# Swapping residues in a minibinder for ribosomal protein L7Ae

The target is ribosomal protein L7Ae from Shuttleworthia.

Target sequence: MNRVLQFLGLCARGRHVQSGAFSVEKNVKRHRAALVVVAEDASENTKKDFRDMCSYYHTDLRIYGSKISIGHAIGQKMRAVVCVTDRKMAEALCQKIDAESTTE

Starting binder: SNKEILSYIQDVLYDIVQADDKIDLGVKLMKKLFKKGKISEKEARKFIKKKFKKYEKKYDIGAEDEEERKKNEEKFVKEFSKDILELYKKKKQ

Structure prediction before any mutation:
């Protein structure tokens, strides 16, 4: 499991992760989500919903990983959408995700 | 497309299959998926309750073995989502 997913797992063990489309939506709309992560293989409807929602609520969004890898990182089977509620951990996770895209 | 709708249904069902409020969340999915007036809350709740009862009998999603539980959840979600898609297709006509 890579460094991004290991860190997401750490966030989850610290109870700083909410998972599931409806739970994440609630947290974004209540300004409790510091970062939303949507799986790359999530449905286009899911990706569009959260791109639009995060844009409106000024919440950081990253498209990263897979439903299986995200789910596994947080002790679940599959999860299309998660959010990190701790701002410091969310910033660190963003930096780790962004570092992967710059190594190409 | 039907493939995209099915994928969306599955995304949400994985989130709700083990939730304490799974029936309410299932109803929320149904109301979001169907346009206003295409399905009542009462109809959606009846459908969701019936399908949870059916597939919980068929697949042990509470299995103690984690690998068995995960496999059962996958089968549960796959079949349940197809039933929702079929209802969606019926009401769109």
């Amino acid at each position: 499991m890579n460094r991004v997913l290991q860190f997401l797992g750490l966030c989850a063990r610290g109870r700083h992760v909410q998972s599931g489309a409806f739970s994440v939506e609630k947290n974004v709309k209540r300004h409790r989500a510091a970062l939303v992560v949507v799986a790359e293989d999530a449905s286009e409807n899911t990706k569009k919903d959260f791109r639009d929602m995060c844009s409106y609520y000024h919440t950081d969004l990253r498209i990263y990983g897979s439903k299986i890898s995200i789910g596994h990182a947080i002790g679940q089977k599959m999860r299309a959408v998660v959010c990190v509620t701790d701002r410091k951990m969310a910033e660190a996770l963003c930096q780790k995700i962004d570092a992967e895209s710059t190594t190409e | 497309s039907n493939k995209e709708i099915l994928s969306y249904i599955q995304d949400v069902l994985y989130d709700i299959v083990q939730a304490d409020d799974k029936i309410d969340l299932g109803v929320k999915l149904m109301k979001k998926l169907f346009k206003k007036g295409k399905i009542s809350e009462k109809e959606a709740r009846k459908f969701i309750k019936k399908k949870f009862k059916k597939y919980e009998k068929k697949y042990d999603i509470g299995a103690e073995d984690e690998e068995e539980r995960k496999k059962n959840e996958e089968k549960f979600v796959k079949e349940f989502s197809k039933d929702i898609l079929e209802l969606y297709k019926k009401k769109k006509q």

All structures and binding effects described here are predicted by computation, and none is measured at the bench.

## D15T/K28Y

Is complex formation predicted to be favoured or disfavoured by D15T/K28Y? Strongly disfavoured, so the starting binder remains the parent, the best design so far.

The parent's D15, on helix 1, rests against target G20, hydrogen-bonds to the backbone of A21 and forms a salt bridge with R79. Binder K28, on helix 2, lies against target F22. Threonine cannot supply aspartate's charge, a plausible cause, but the variant has no reliable placement and either swap could be responsible.

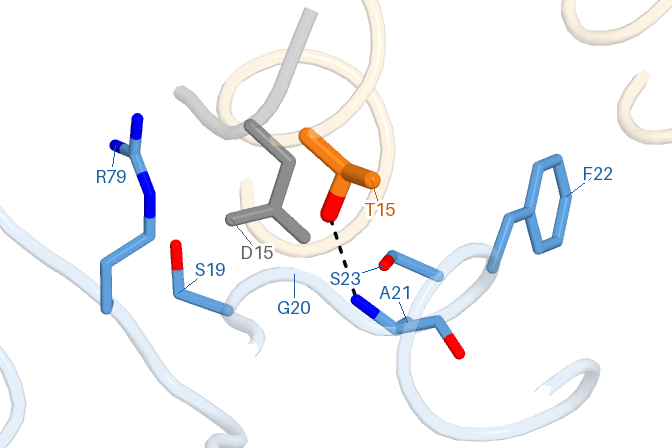
D15T near target G20, A21 and R79, with the old side chain gray, the new one orange and target residues blue. Here and below, any dashes link polar atoms that lie close in one sampled model; only those that persist from model to model count as bonds in the text.

## E4G/D15N

Is the E4G/D15N variant predicted to bind more tightly than the parent? No, far less tightly.

Binder E4, early in helix 1, lies along target S43, E44 and N45 and hydrogen-bonds to the backbone of E44 and N45. These begin a target helix, where exposed amides welcome an acid. Glycine removes that side chain, while asparagine neutralises binder position 15. Both losses probably matter, though the variant's pose is too uncertain to tell.

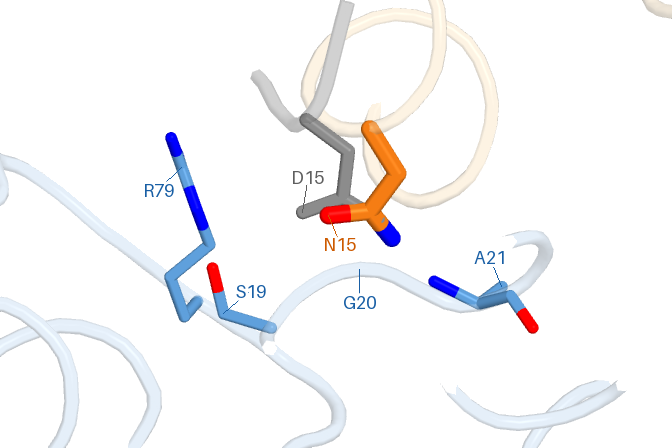
D15N beside target G20, A21 and R79.

## I5E/K32Q

Is the I5E/K32Q variant expected to bind worse? Yes, worse.

Binder I5 only grazes target N45, whereas K32, on binder helix 2, forms salt bridges with target E25 and D49. Neutral glutamine would give up that pairing. With no dependable model of this complex, however, harm from the new charge at position 5 is also possible.

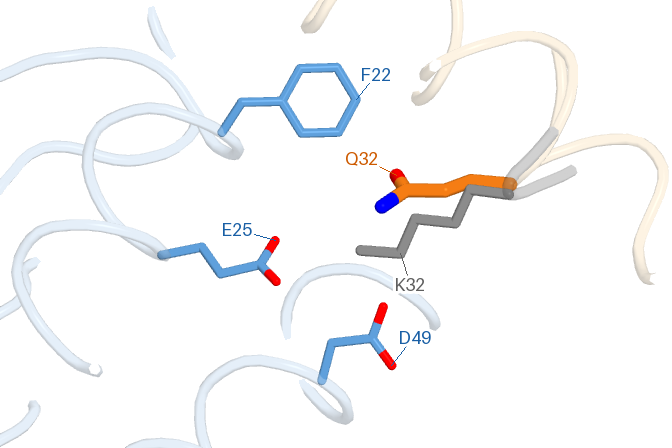
K32Q with target F22, E25 and D49.

## S7G/Q18E

Does S7G/Q18E favour or disfavour the modelled complex? Neither; formation is about the same, and the swaps are not kept.

Binder position 7 brushes target S43 as either serine or glycine. Q18, in a binder loop, has no lasting contact, while E18 forms a salt bridge with target K77. An exposed bridge may be worth little, or glycine may cancel its benefit by loosening helix 1.

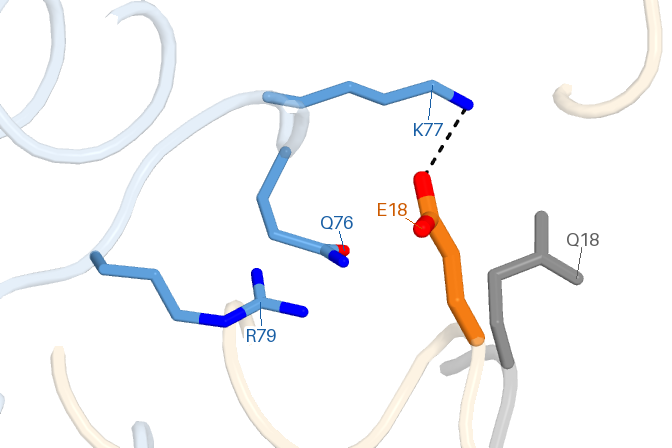
Q18E near target Q76, K77 and R79.

## D11I

Does the D11I variant bind more tightly than the parent in the prediction? No, much less tightly.

D11, on binder helix 1, hydrogen-bonds to target T46 and to the backbone and side chain of S43, pairs with K67 and touches A80. Isoleucine can satisfy none of those polar groups, which likely explains why the variant finds no convincing position on the target.

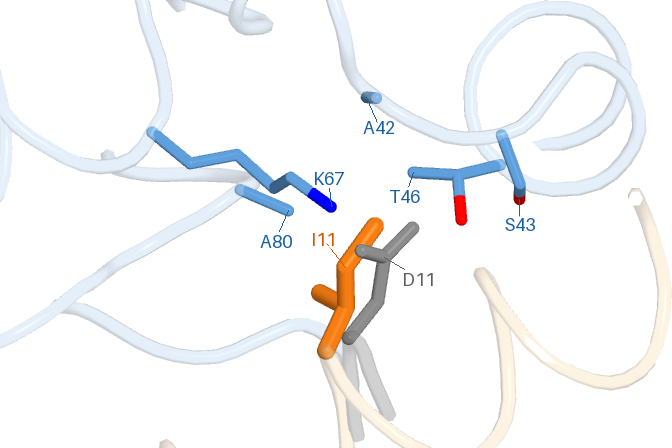
D11I laid onto the parent's pose, among target S43, T46, K67 and A80.

## E4D/S7N

Is the E4D/S7N variant predicted to bind worse? No, better, and it becomes the parent.

The shorter binder D4 keeps the hydrogen bonds to the backbone of target E44 and N45, though its packing narrows to E44. Binder N7 settles against target S43, which serine hardly reached, and hydrogen-bonds to K67. Those added contacts may explain the gain, but neither swap is tested alone.

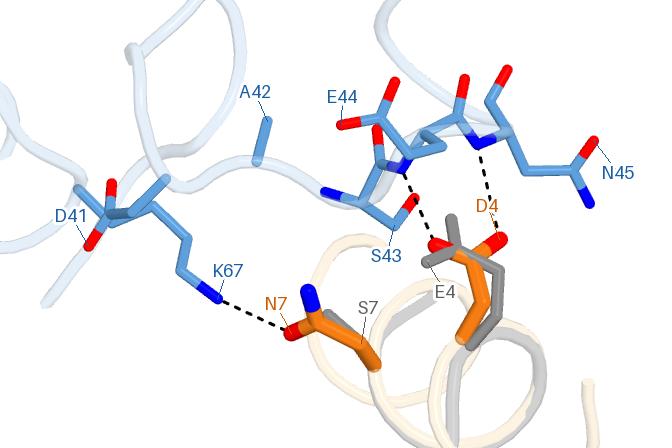
E4D/S7N beside target S43, E44, N45 and K67.

## N7H

Is computed complex formation favoured or disfavoured by N7H? Disfavoured.

Histidine loses the hydrogen bond to target K67 and only skims S43. Binder D11 also loses its bond to the side chain of target S43, although binder D4 gains one to target N45. The ring probably fits this polar spot less well than asparagine's small amide.

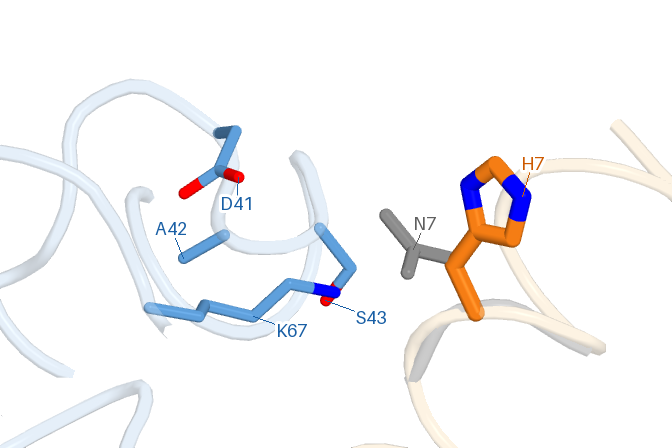
N7H near target D41, S43 and K67.

## K70N/E74D

Is the K70N/E74D variant expected to bind more tightly than the parent? Yes, more tightly, and both swaps are carried forward.

On binder helix 4, N70 lies against target K77 as lysine did, but without a like charge. Binder D74 forms a salt bridge with K77, where E74 had no stable contact. Better charge matching seems to outweigh the loss of binder D11's hydrogen bonds to the side chains of target S43 and T46.

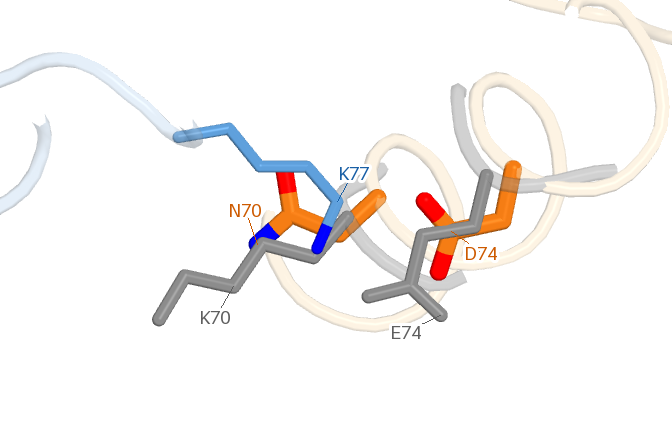
K70N/E74D with target K77.

## L25M/D74V

Does the L25M/D74V variant bind worse in the prediction? Yes, worse.

L25, on binder helix 2, packs against target F22, a ring that methionine scarcely touches. Valine at binder position 74 gives up the salt bridge to target K77, and binder Y14 loses its packing on that lysine. Both patches lose contact, so the cost cannot be assigned to one swap.

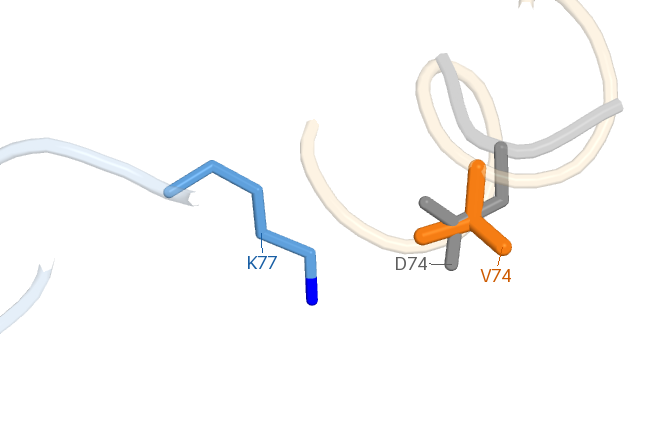
D74V beside target K77.

## D4E/Y14I

Is D4E/Y14I predicted to favour or disfavour the complex? Neither; formation is essentially unaffected, and the parent stays.

Binder E4 bonds to the backbone of target E44 but no longer N45, and adds packing on S43. Y14, on binder helix 1, lies against target K77 and M78 and makes a backbone hydrogen bond with R79; isoleucine simply packs against M78 and R79. Meanwhile binder D11 regains its bonds to target S43 and T46 and touches A42. Gains and losses may balance.

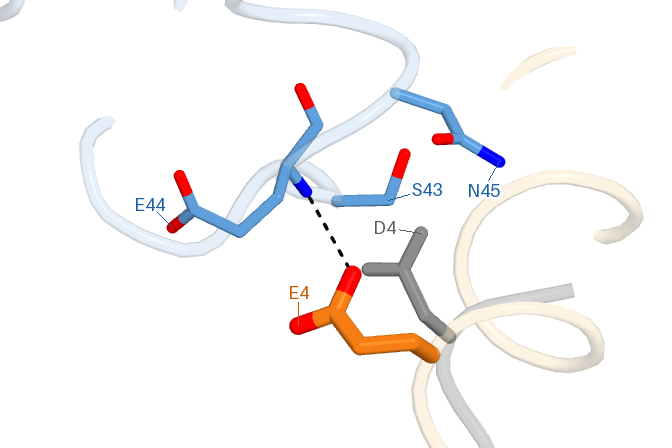
D4E alongside target S43, E44 and N45.

## D74E

Is the D74E variant computed to bind more tightly than the parent? No, less tightly.

The charge is unchanged, yet glutamate only grazes target K77, and binder Y14 slips off that lysine too. This lone reversal suggests that aspartate's shorter reach puts the charge where a bridge can form. Binder D11 recovers its bonds to target S43 and T46, evidently without making up the difference.

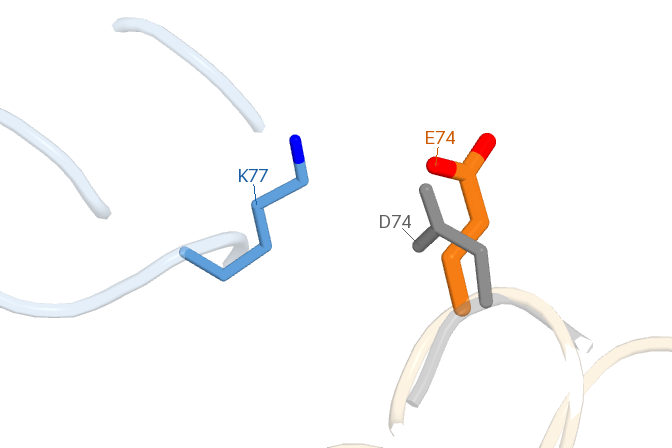
D74E next to target K77.

## E73D/D74E

Is the E73D/D74E variant expected to bind worse? Yes, worse.

On binder helix 4, E73 brushes target K77 and D74 pairs with it. After the swaps, neither position holds a contact. Since D74E alone is already harmful, the lost bridge could account for this result without any cost from E73D.

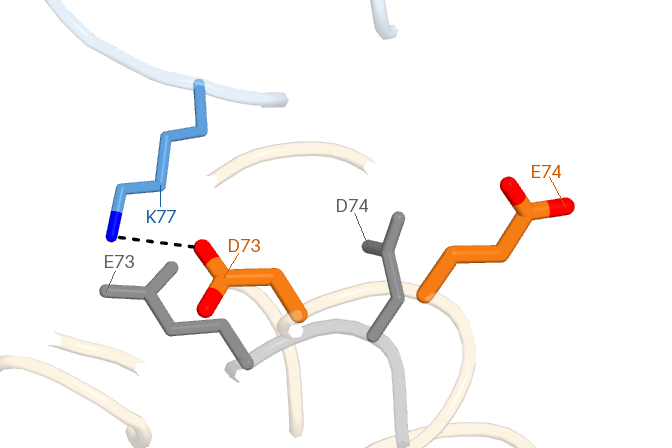
E73D/D74E with target K77.

## D4H/D74H

Is modelled complex formation favoured or disfavoured by D4H/D74H? Heavily disfavoured.

The binder loses both the acid that meets the backbone of target E44 and N45 and the acid that pairs with target K77. Bulkier and mostly neutral, histidine is probably a poor substitute at either site, but there is no trustworthy pose to show which matters more.

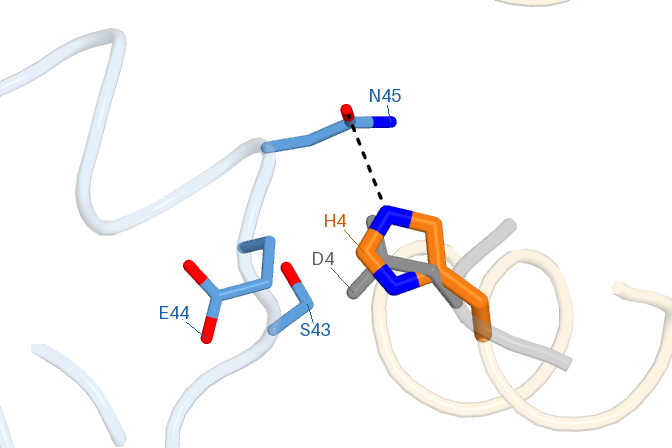
D4H near target S43, E44 and N45.

## D74Y

Is the D74Y variant predicted to bind more tightly than the parent? No, far less tightly.

Tyrosine makes no persistent contact in place of the bridge to target K77. Binder Y14 also leaves K77, and binder L29, on helix 2, leaves target F22. The large ring may shift how the binder sits, which could explain why it costs more than glutamate here.

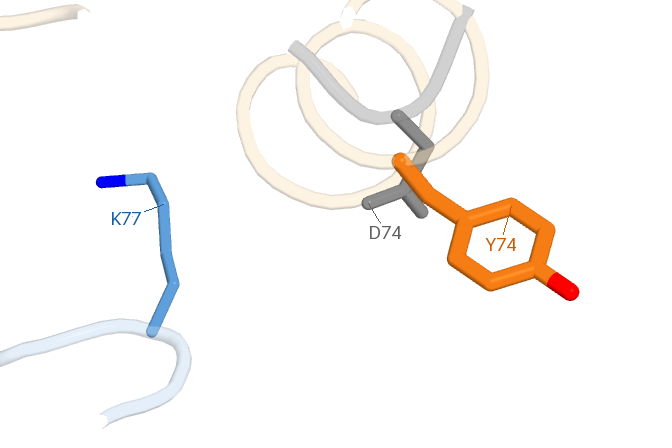
D74Y beside target K77.

## Y14L

Is the Y14L variant computed to bind worse? Yes, worse.

Leucine keeps the packing against target M78 but loses K77 and the backbone hydrogen bond with R79. New bonds from binder N7 to the target D41 backbone and from binder D11 to target T46 do not compensate. Broad coverage of this loop may be what counts: isoleucine still reached R79, although its accompanying swap clouds the comparison.

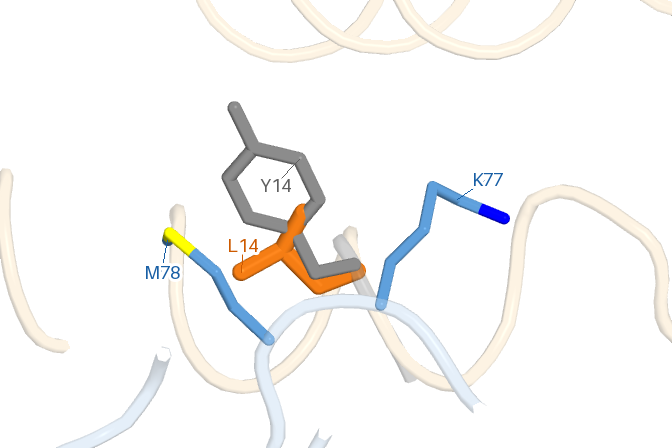
Y14L with target K77 and M78.

## D11E

Is complex formation expected to be favoured or disfavoured by D11E? Strongly favoured, and this variant becomes the parent.

Binder E11 retains the salt bridge to target K67, the bond to the S43 backbone and the contact with A80. It also restores hydrogen bonds to the S43 and T46 side chains and adds packing against A42, S43 and K67. The extra methylene apparently lets the acid fill the site, outweighing binder N7's lost contacts with target S43 and K67.

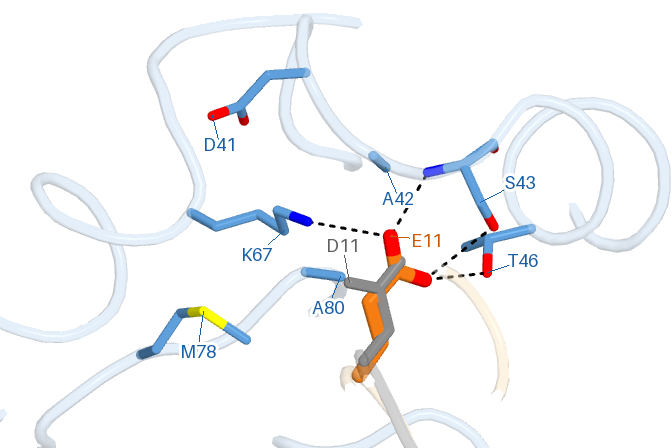
D11E among target A42, S43, T46, K67 and A80.

## D4L

Does the D4L variant bind more tightly than the parent in the prediction? No, much less tightly.

Binder D4 rests on target S43 and E44 and hydrogen-bonds to the backbone of E44 and N45, while leucine holds no contact. Gains elsewhere, including a bond from binder N7 to target K67, fail to offset this. The isolated swap supports the idea that this end of the target helix needs a hydrogen-bond acceptor.

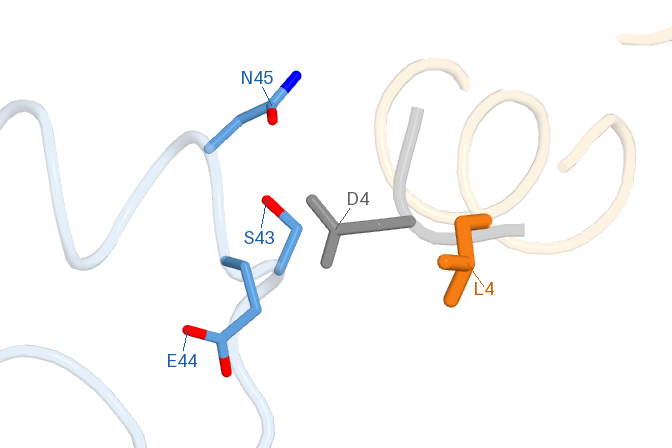
D4L beside target S43, E44 and N45.

## E4D/S7N/D11E/K70N/E74D

The best design comes from the D11E step and carries these five swaps. It is predicted to bind far better than the start, with a confidently modelled interface.

Final binder: SNKDILNYIQEVLYDIVQADDKIDLGVKLMKKLFKKGKISEKEARKFIKKKFKKYEKKYDIGAEDEEERNKNEDKFVKEFSKDILELYKKKKQ

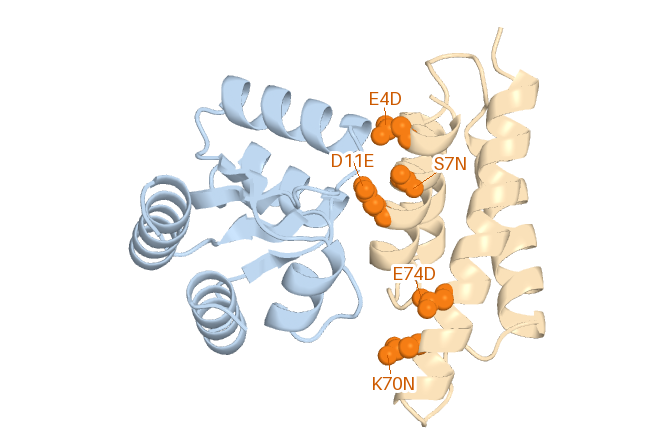
The whole complex, with the target pale blue, the binder pale orange and the E4D/S7N/D11E/K70N/E74D side chains as orange spheres.

The predictions favour a binder with acids of well-matched length. Binder position 11 prefers glutamate, reaching target S43, T46 and K67, whereas position 74 prefers aspartate, pairing with target K77. Binder position 4 suits an acid against the backbone of target E44 and N45. Binder D15, facing target A21 and R79, and binder K32, facing target E25 and D49, look worth keeping, though that evidence comes from paired swaps.

Around these charges, the favoured binder lays Y14 across target K77 and M78 and gathers V12, L25, K28 and L29 around target F22, offering it aliphatic surface. Small amides serve at binder positions 7 and 70, although their separate benefits are unproven. The predictions argue against hydrophobic replacements for the interface acids, histidine at 7 and leucine at 14, and against assuming that any added salt bridge or hydrogen bond improves a design.